# Shaping a nanobody against a phenylalanyl-tRNA synthetase subunit

Target sequence: MRKDIDIPEVTDVHIAIVREWNTEYEWFDWYAYVINERKLPIEMVMVVSKGSDGQRKTATMRHAFPVVGPRDSQKVELIQAEVLEFDNQFDLSFFCEGKLYDKSFRFPKGSVTEKTIGKLPLLEAKGAMAQ

Starting nanobody: QVQLQESGGGLVQPGGSLRLSCAASGRTIDIYSNSWFRQAPGKEREFVAVAFYGFGATFYADSVQGRFTVSRDDAKNTVYLQMNSLKPEDTAVYYCAIRLDDDDEDTEYYWGQGTQVTVSA

Folding the sequences together gives this model.
């Protein structure tokens, strides 16, 4: 029975870790973002984040947003630099056109550094898109 | 592995009620969400309802909003879909699905085999 039901594939919606300049403290911070490249709003957006290094785990963080507009983005949470050395998973759920979508996005440990980031859609700051 | 068993389907008159049950057996699991889908003959399977337990949130398709309610009984490891004010267009096979809250790279759903609901005069 597992193969006879299709959950819609998530397309044009991304999780990214973004390197942003903090003008107040004059340093860079890392933030998780949802990026909606779809032409329609995504609604009831739910993000769960967790990290693990095989022994230690981060606290599970939950974030909900009523809507992320068409071709727009949403800052989700600050990511401490230490956490980037963990395997990080972001579970994303949302509705679009009355359909439920969900997907797990991952950032392998050590994969997000200032040397590995690049241009992102809909954002001026550079970052890494989840795989 | 988790196995799901739906029950509570059947034939009911328009305006009637049914309560579908979905019993999970096997191991205790951390559940990300419990969903209900339905499929009428010749149509695509469509979303009916979902509960996201970590958020304390439930959502319903517009066609069932206000008539259907999801709930659960943790002691029995069972989730429910209460269906009130049933209409002929609610006739379908109803499927229970559970998505696990785990660290796996792939999202996995566990599906029941379905239970038939028929709403007919």
């Amino acid at each position: 029975m597992r193969k006879d039901i299709d959950i819609p594939e998530v397309t044009d919606v991304h999780i990214a870790i973004v390197r942003e300049w903090n003008t107040e403290y004059e340093w860079f911070d890392w933030y998780a973002y949802v990026i909606n490249e779809r032409k329609l709003p995504i609604e009831m957006v739910m993000v769960v984040s967790k990290g693990s290094d095989g022994q230690r785990k981060t606290a599970t963080m939950r974030h909900a947003f009523p809507v992320v507009g068409p071709r727009d983005s949403q800052k989700v949470e600050l990511i401490q630099a230490e956490v980037l050395e963990f395997d990080n998973q972001f579970d994303l759920s949302f509705f679009c056109e009355g359909k439920l979508y969900d997907k797990s996005f991952r950032f392998p440990k050590g994969s997000v550094t200032e040397k590995t980031i690049g241009k992102l859609p809909l954002l001026e700051a550079k970052g890494a898109m989840a795989q | 592995q988790v196995q799901l068993q739906e029950s509570g389907g059947g034939l009911v008159q328009p305006g009637g009620s049914l309560r579908l049950s979905c019993a999970a057996s096997g191991r205790t699991i951390d559940i990300y969400s419990n969903s209900w889908f339905r499929q009428a003959p010749g149509k695509e399977r469509e979303f009916v309802a979902v509960a996201f337990y970590g958020f304390g949130a439930t959502f319903y398709a517009d066609s069932v909003q206000g008539r259907f309610t999801v709930s659960r009984d943790d002691a029995k490891n069972t989730v429910y879909l209460q269906m009130n004010s049933l209409k002929p267009e609610d006739t379908a096979v109803y499927y229970c699905a559970i998505r696990l809250d785990d660290d796996d790279e792939d999202t996995e759903y566990y599906w029941g085999q379905g239970t038939q609901v028929t709403v007919s005069a």

The target is the alpha subunit of phenylalanyl-tRNA synthetase from Flavobacteriaceae, or possibly one domain of it. The site lies mostly on strands, where the target's hydrophobic M46, V48, F95 and L100 sit alongside charged K50, R62, D91 and D102, with I7 in a nearby loop. Residues are numbered sequentially along each chain, without an antibody numbering scheme.

All structures and binding changes here are computed by a model that predicts each variant's interface, and none is measured. Each step starts from the best design so far and is compared with it.

## CDR2 and CDR3 against the strands

The binder's F55, in CDR2, rests on the target's M46, V48, R62 and A64, while R99, in CDR3, forms salt bridges with the target's D91 and D102. What does F55S+R99K do? The pair is predicted to impair binding severely, and the model cannot place the nanobody with confidence. Serine gives up a large hydrophobic surface and lysine lacks arginine's forked tip, so either could be responsible.

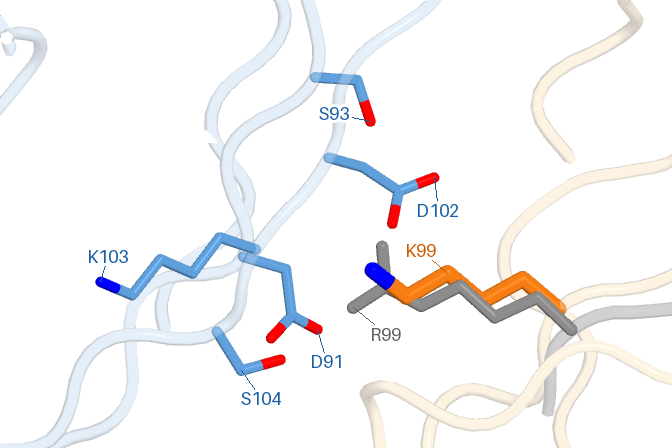
R99K near the target's D91 and D102, with the old side chain gray, the new one orange and target residues blue. The close-ups each come from a single predicted structure, whose polar contacts are dashed; only those that persist from model to model count as bonds in the text.

The binder's V50, also in CDR2, touches the target's F95 and L100. How does V50F+F55M fare, adding a ring there while removing the one over the target's M46 and V48? Predicted binding is greatly impaired, with no reliable arrangement of the two chains. Crowding at 50 and loss of a flat face at 55 are both plausible causes.

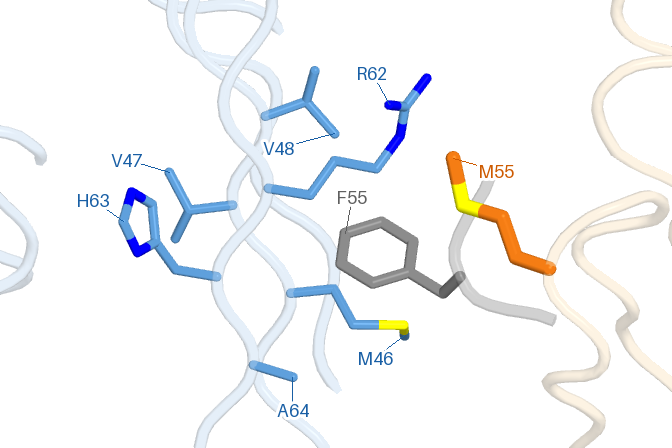
F55M, overlaid on the earlier pose, beside the target's M46, V48, R62 and A64.

In CDR3, the binder's D101 pairs with the target's K50 but lies near the like charge of its D91. What if R99E+D101Y replaces both this acid and the arginine bridging the target's D91 and D102? A large impairment of binding is predicted, and the pose becomes uncertain. The changes would probably remove salt bridges at both positions and set an acid against acids.

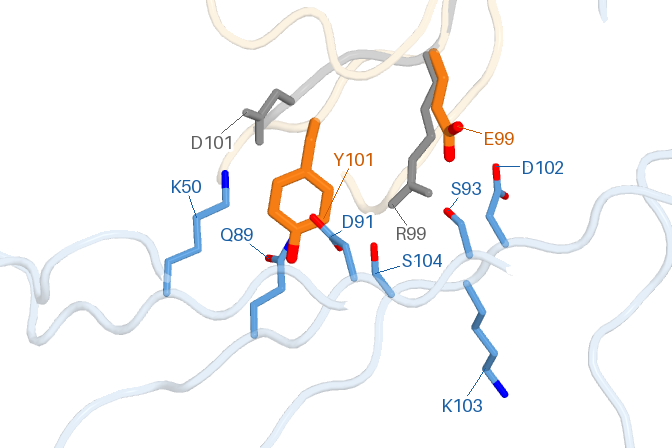
R99E+D101Y, overlaid on the earlier pose, near the target's K50, D91 and D102.

The binder's Y109, in CDR3, lies against the target's I7 and D102 and hydrogen-bonds to the latter. How does Y109R compare? It is predicted to impair binding, and no dependable pose emerges. Arginine could in principle pair with the acid, but tyrosine likely fits better by offering both a ring for I7 and a hydroxyl for D102.

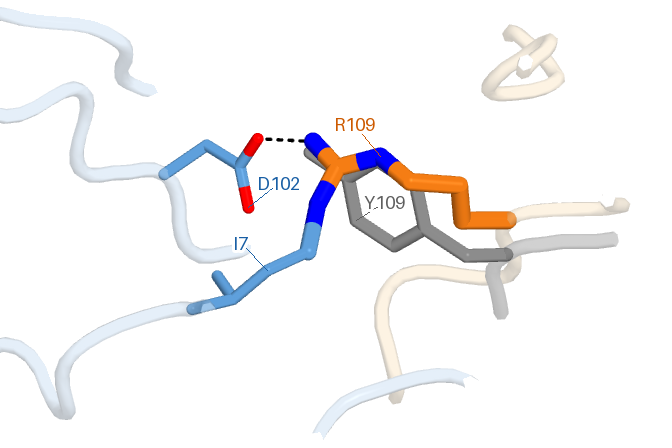
Y109R beside the target's I7 and D102.

## CDR2 and the methionine patch

The binder's F59 covers the target's M44, M46 and F95. What follows from F59M? Predicted binding is essentially unchanged, and F59 stays. Methionine still reaches M44 and F95 but loses M46, suggesting that a long, flexible hydrophobic chain can do most of the ring's work.

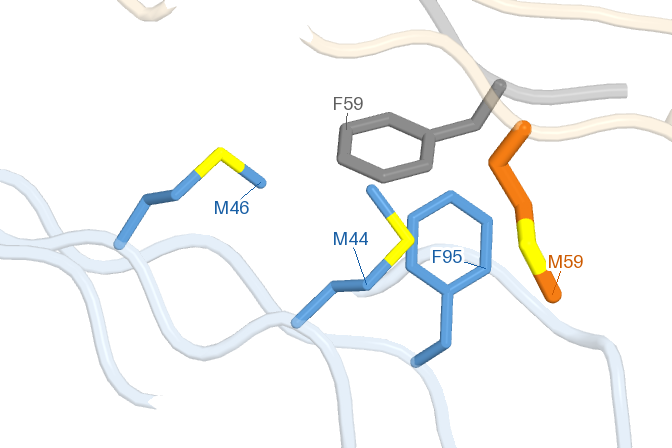
F59M among the target's M44, M46 and F95.

The binder's G54 only grazes the target's R62. What happens with G54W+R99Q, which adds bulk there and neutralizes the partner of the target's D91 and D102? The model predicts heavily impaired binding and settles on no clear pose. Glutamine cannot form salt bridges and tryptophan may strain the loop, though this step cannot separate the effects.

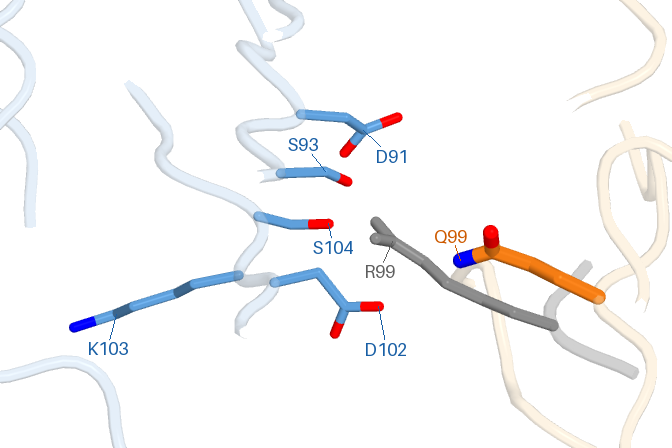
R99Q, overlaid on the earlier pose, near the target's D91 and D102.

The binder's F52 contacts the target's M46 and S93, and F59 shares M46 with it. How does the interface respond to F52E+F59S? Binding is predicted to be sharply impaired, and the nanobody's placement is unreliable. Trading both rings for polar groups probably leaves the hydrophobic patch poorly covered.

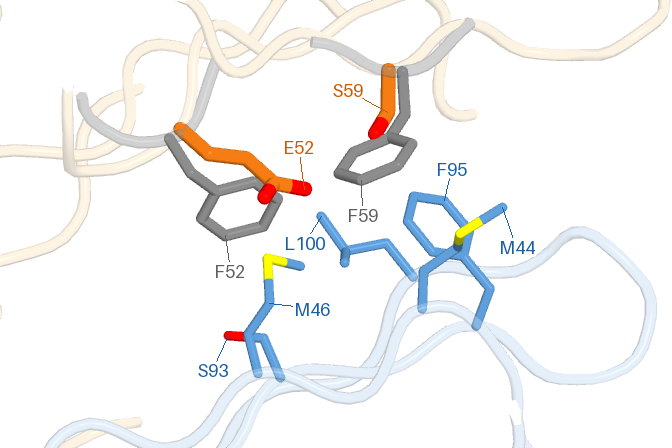
F52E+F59S, overlaid on the earlier pose, near the target's M44, M46, S93 and F95.

What about F55H alone, which puts a different ring against the target's M46, V48, R62 and A64? This is predicted to impair binding greatly, leaving no trustworthy pose. Histidine is smaller and more polar than phenylalanine. The position seems to need a broad, flat, nonpolar face, which serine and methionine also lack.

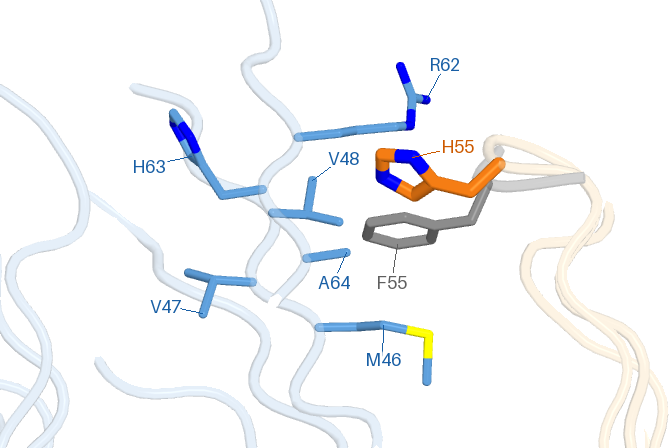
F55H, overlaid on the earlier pose, beside the target's M46, V48, R62 and A64.

Back at the target's M44, M46 and F95, what does the binder's F59L bring? The prediction is a severe impairment of binding, with the pose in doubt. Since methionine is tolerated, hydrophobicity alone cannot be the requirement. Leucine's shorter, branched shape may fit this surface poorly.

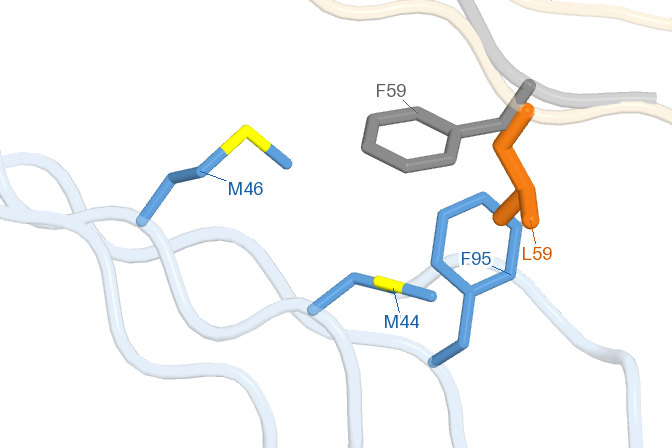
F59L, overlaid on the earlier pose, among the target's M44, M46 and F95.

## CDR1 and the flank of CDR3

The binder's N34, in CDR1, has no consistent target contact, and its D104, in CDR3, just brushes the target's Q89. What comes of N34S+D104T? The pair is predicted to improve binding and is carried forward. Neither new residue holds a lasting contact, although the binder's T107 now hydrogen-bonds to the backbone of the target's S104. The benefit may be indirect, through loop shape, and cannot be assigned to either change.

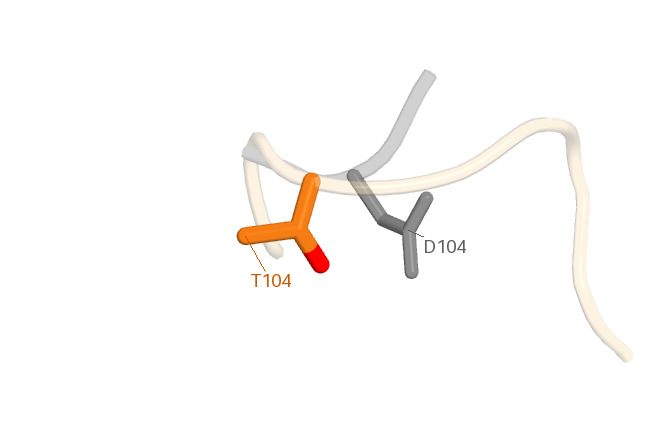
D104T, with no target residue near enough to be drawn.

The binder's T107 holds that hydrogen bond to the target's S104 backbone. What is the effect of T107V, a methyl in place of the hydroxyl? Predicted binding improves, so V107 joins the best design so far. Valine nestles against the target's D102, K103 and S104, while the binder's R99 loses a hydrogen bond to S104. Close nonpolar packing is apparently worth more here than the polar bonds given up.

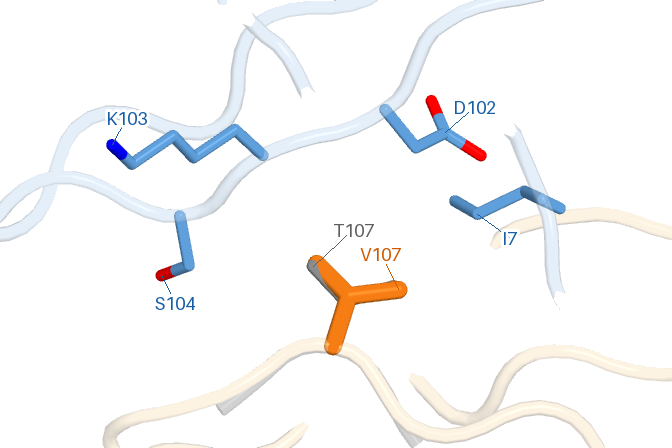
T107V beside the target's D102, K103 and S104.

In CDR1, the binder's Y32 leans on the target's D91 and hydrogen-bonds to its S93. Where does Y32W lead? It is predicted to impair binding substantially. Tryptophan keeps a bond to S93 but contacts V48 instead of D91, and the binder's W111 picks up the target's R2. The larger ring may disturb the fit near D91, though the contacts do not explain so large a loss.

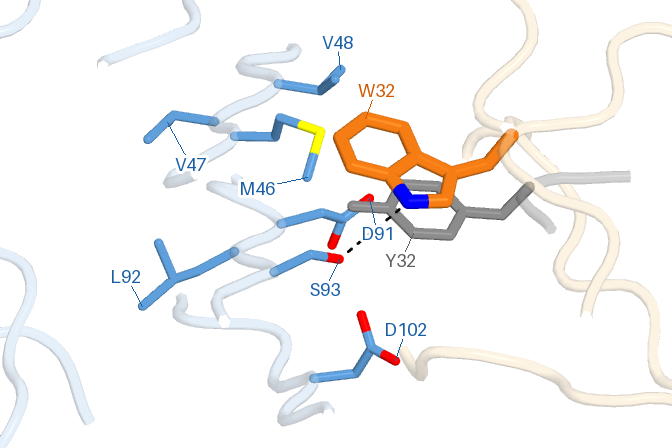
Y32W near the target's V48, D91 and S93.

## Around the charged residues

The binder's R99 still bridges the target's D91 and D102. How does R99Y fare on its own? A steep impairment of binding is predicted, and the model loses confidence in the pose. Tyrosine can donate a hydrogen bond but offers no positive charge, probably leaving the acids without a suitable partner.

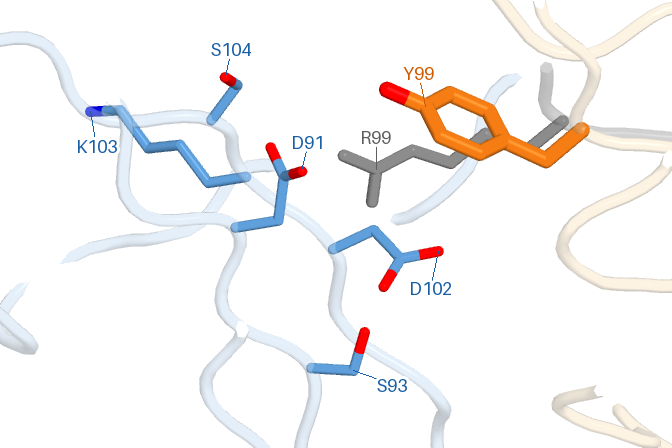
R99Y, overlaid on the earlier pose, near the target's D91 and D102.

The binder's G54 skims the target's R62, and its T104 skims the target's Q89 and S104. What does G54D+T104S produce? Together they are predicted to impair binding. Yet D54 packs against R62 and gains a salt bridge and a backbone hydrogen bond with it, the new serine keeps the same faint contacts, and R99 regains its bond to the target's S104. These contacts do not account for the decline.

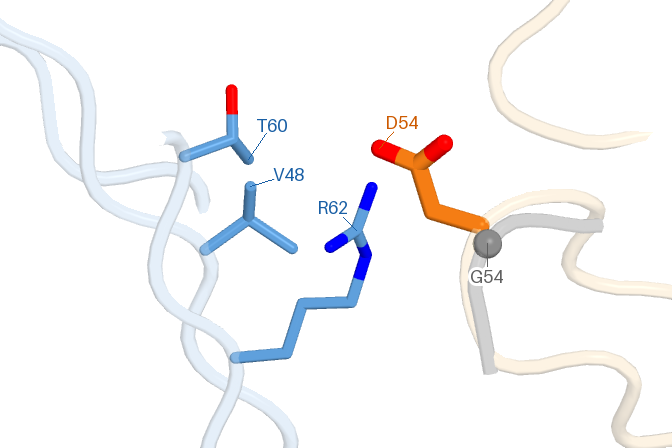
G54D near the target's V48, T60 and R62.

The binder's D101 sits between an opposite charge, the target's K50, and a like charge, its D91. What if D101R reverses the sign? Binding is predicted to be strongly impaired, with no convincing pose. Any attraction to D91 is probably outweighed by losing the salt bridge and bringing a bulky positive group toward K50.

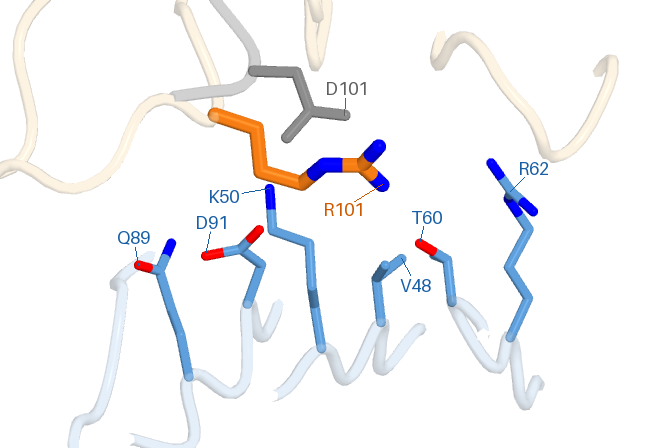
D101R near the target's K50, R62 and D91.

How does R99H serve in place of the arginine that pairs with the target's D91 and D102? The model predicts a major impairment of binding and cannot seat the nanobody reliably. Histidine is short and mostly neutral. Every replacement so far fits a need for arginine's reach and charged fork, though only tyrosine and histidine are tested alone.

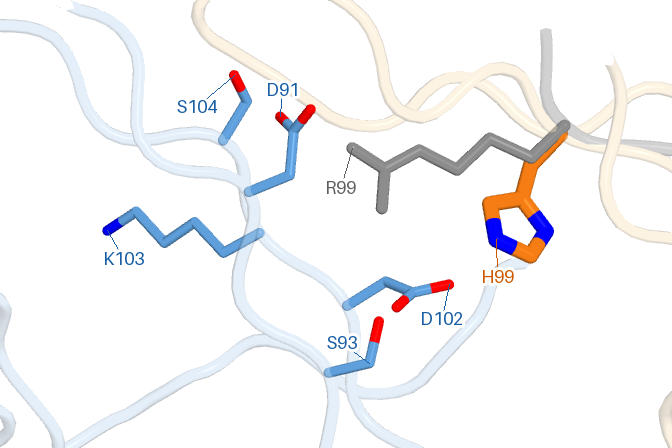
R99H, overlaid on the earlier pose, near the target's D91 and D102.

What does G54D do by itself, at the binder glycine that lightly touches the target's R62? It is predicted to impair binding drastically, more than when paired with T104S, and the pose is now uncertain. The earlier salt bridge therefore deserves little trust. Glycine may permit a turn that aspartate and tryptophan strain, though the gap between the two aspartate variants is unexplained.

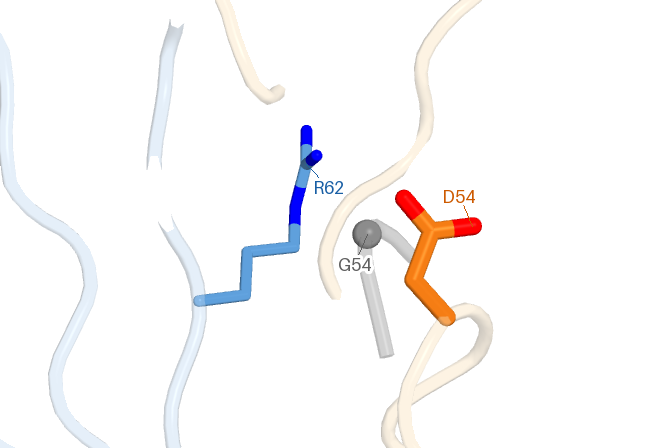
G54D beside the target's R62.

## CDR1 over the strands

The binder's S33, in CDR1, makes no regular contact with the target. What results from S33F? It is predicted to improve binding and is kept. The ring settles on the target's L100 and D102, probably filling space that serine leaves open. Other binder residues adjust: V50 gains contact with the target's F95 and W111 with its I7, while F47 leaves L100 and V107 leaves D102 and K103.

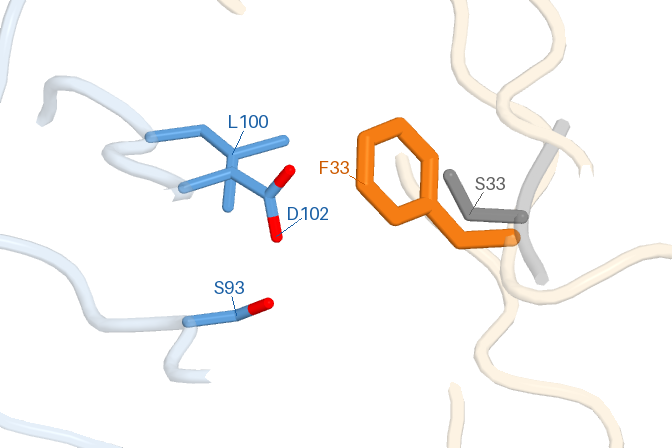
S33F near the target's S93, L100 and D102.

## What this target wants

The best design overall carries S33F+N34S+D104T+T107V. Its modelled interface is confident, and its predicted binding is greatly improved over the start.

Final nanobody: QVQLQESGGGLVQPGGSLRLSCAASGRTIDIYFSSWFRQAPGKEREFVAVAFYGFGATFYADSVQGRFTVSRDDAKNTVYLQMNSLKPEDTAVYYCAIRLDDDTEDVEYYWGQGTQVTVSA

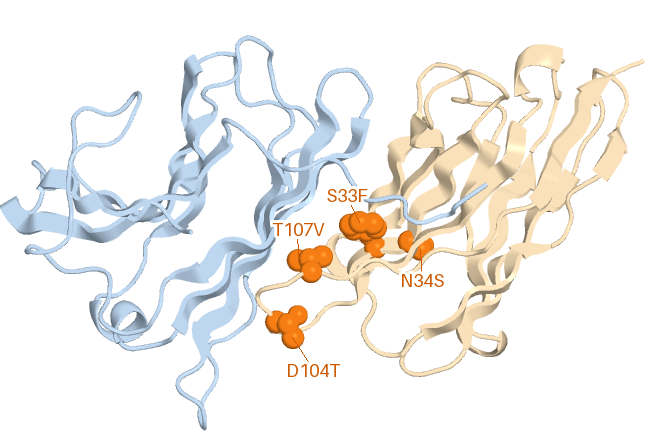
The whole final complex, with the target pale blue, the binder pale orange and side chains that differ from the start as orange spheres.

The predictions favor broad hydrophobic cover of the strands. The binder's F55 lies over the target's M46 and V48, F52 over M46 and S93, F59 over M44, M46 and F95, and F33 over L100 and D102. Methionine can substitute at 59, while F52 is never tested alone. A small nonpolar valine suits binder position 107, against the target's S104.

They also favor matched charges in CDR3, with the binder's R99 facing the target's D91 and D102, and D101 facing K50. The binder's D103 pairs with the target's K50 and K57 too, but is untested. Tyrosines suit the mixed surfaces, Y32 at the target's D91 and S93 and Y109 at its I7 and D102. The framework's F37, R45 and W111, also untested, meet the target's loop from I5 to I7.

The predictions argue against replacing the binder's R99 or G54, reversing the charge at 101, or using tryptophan at 32, histidine at 55, leucine at 59 or arginine at 109. They favor leaving the central rings and salt bridges in place and refining the packing around them.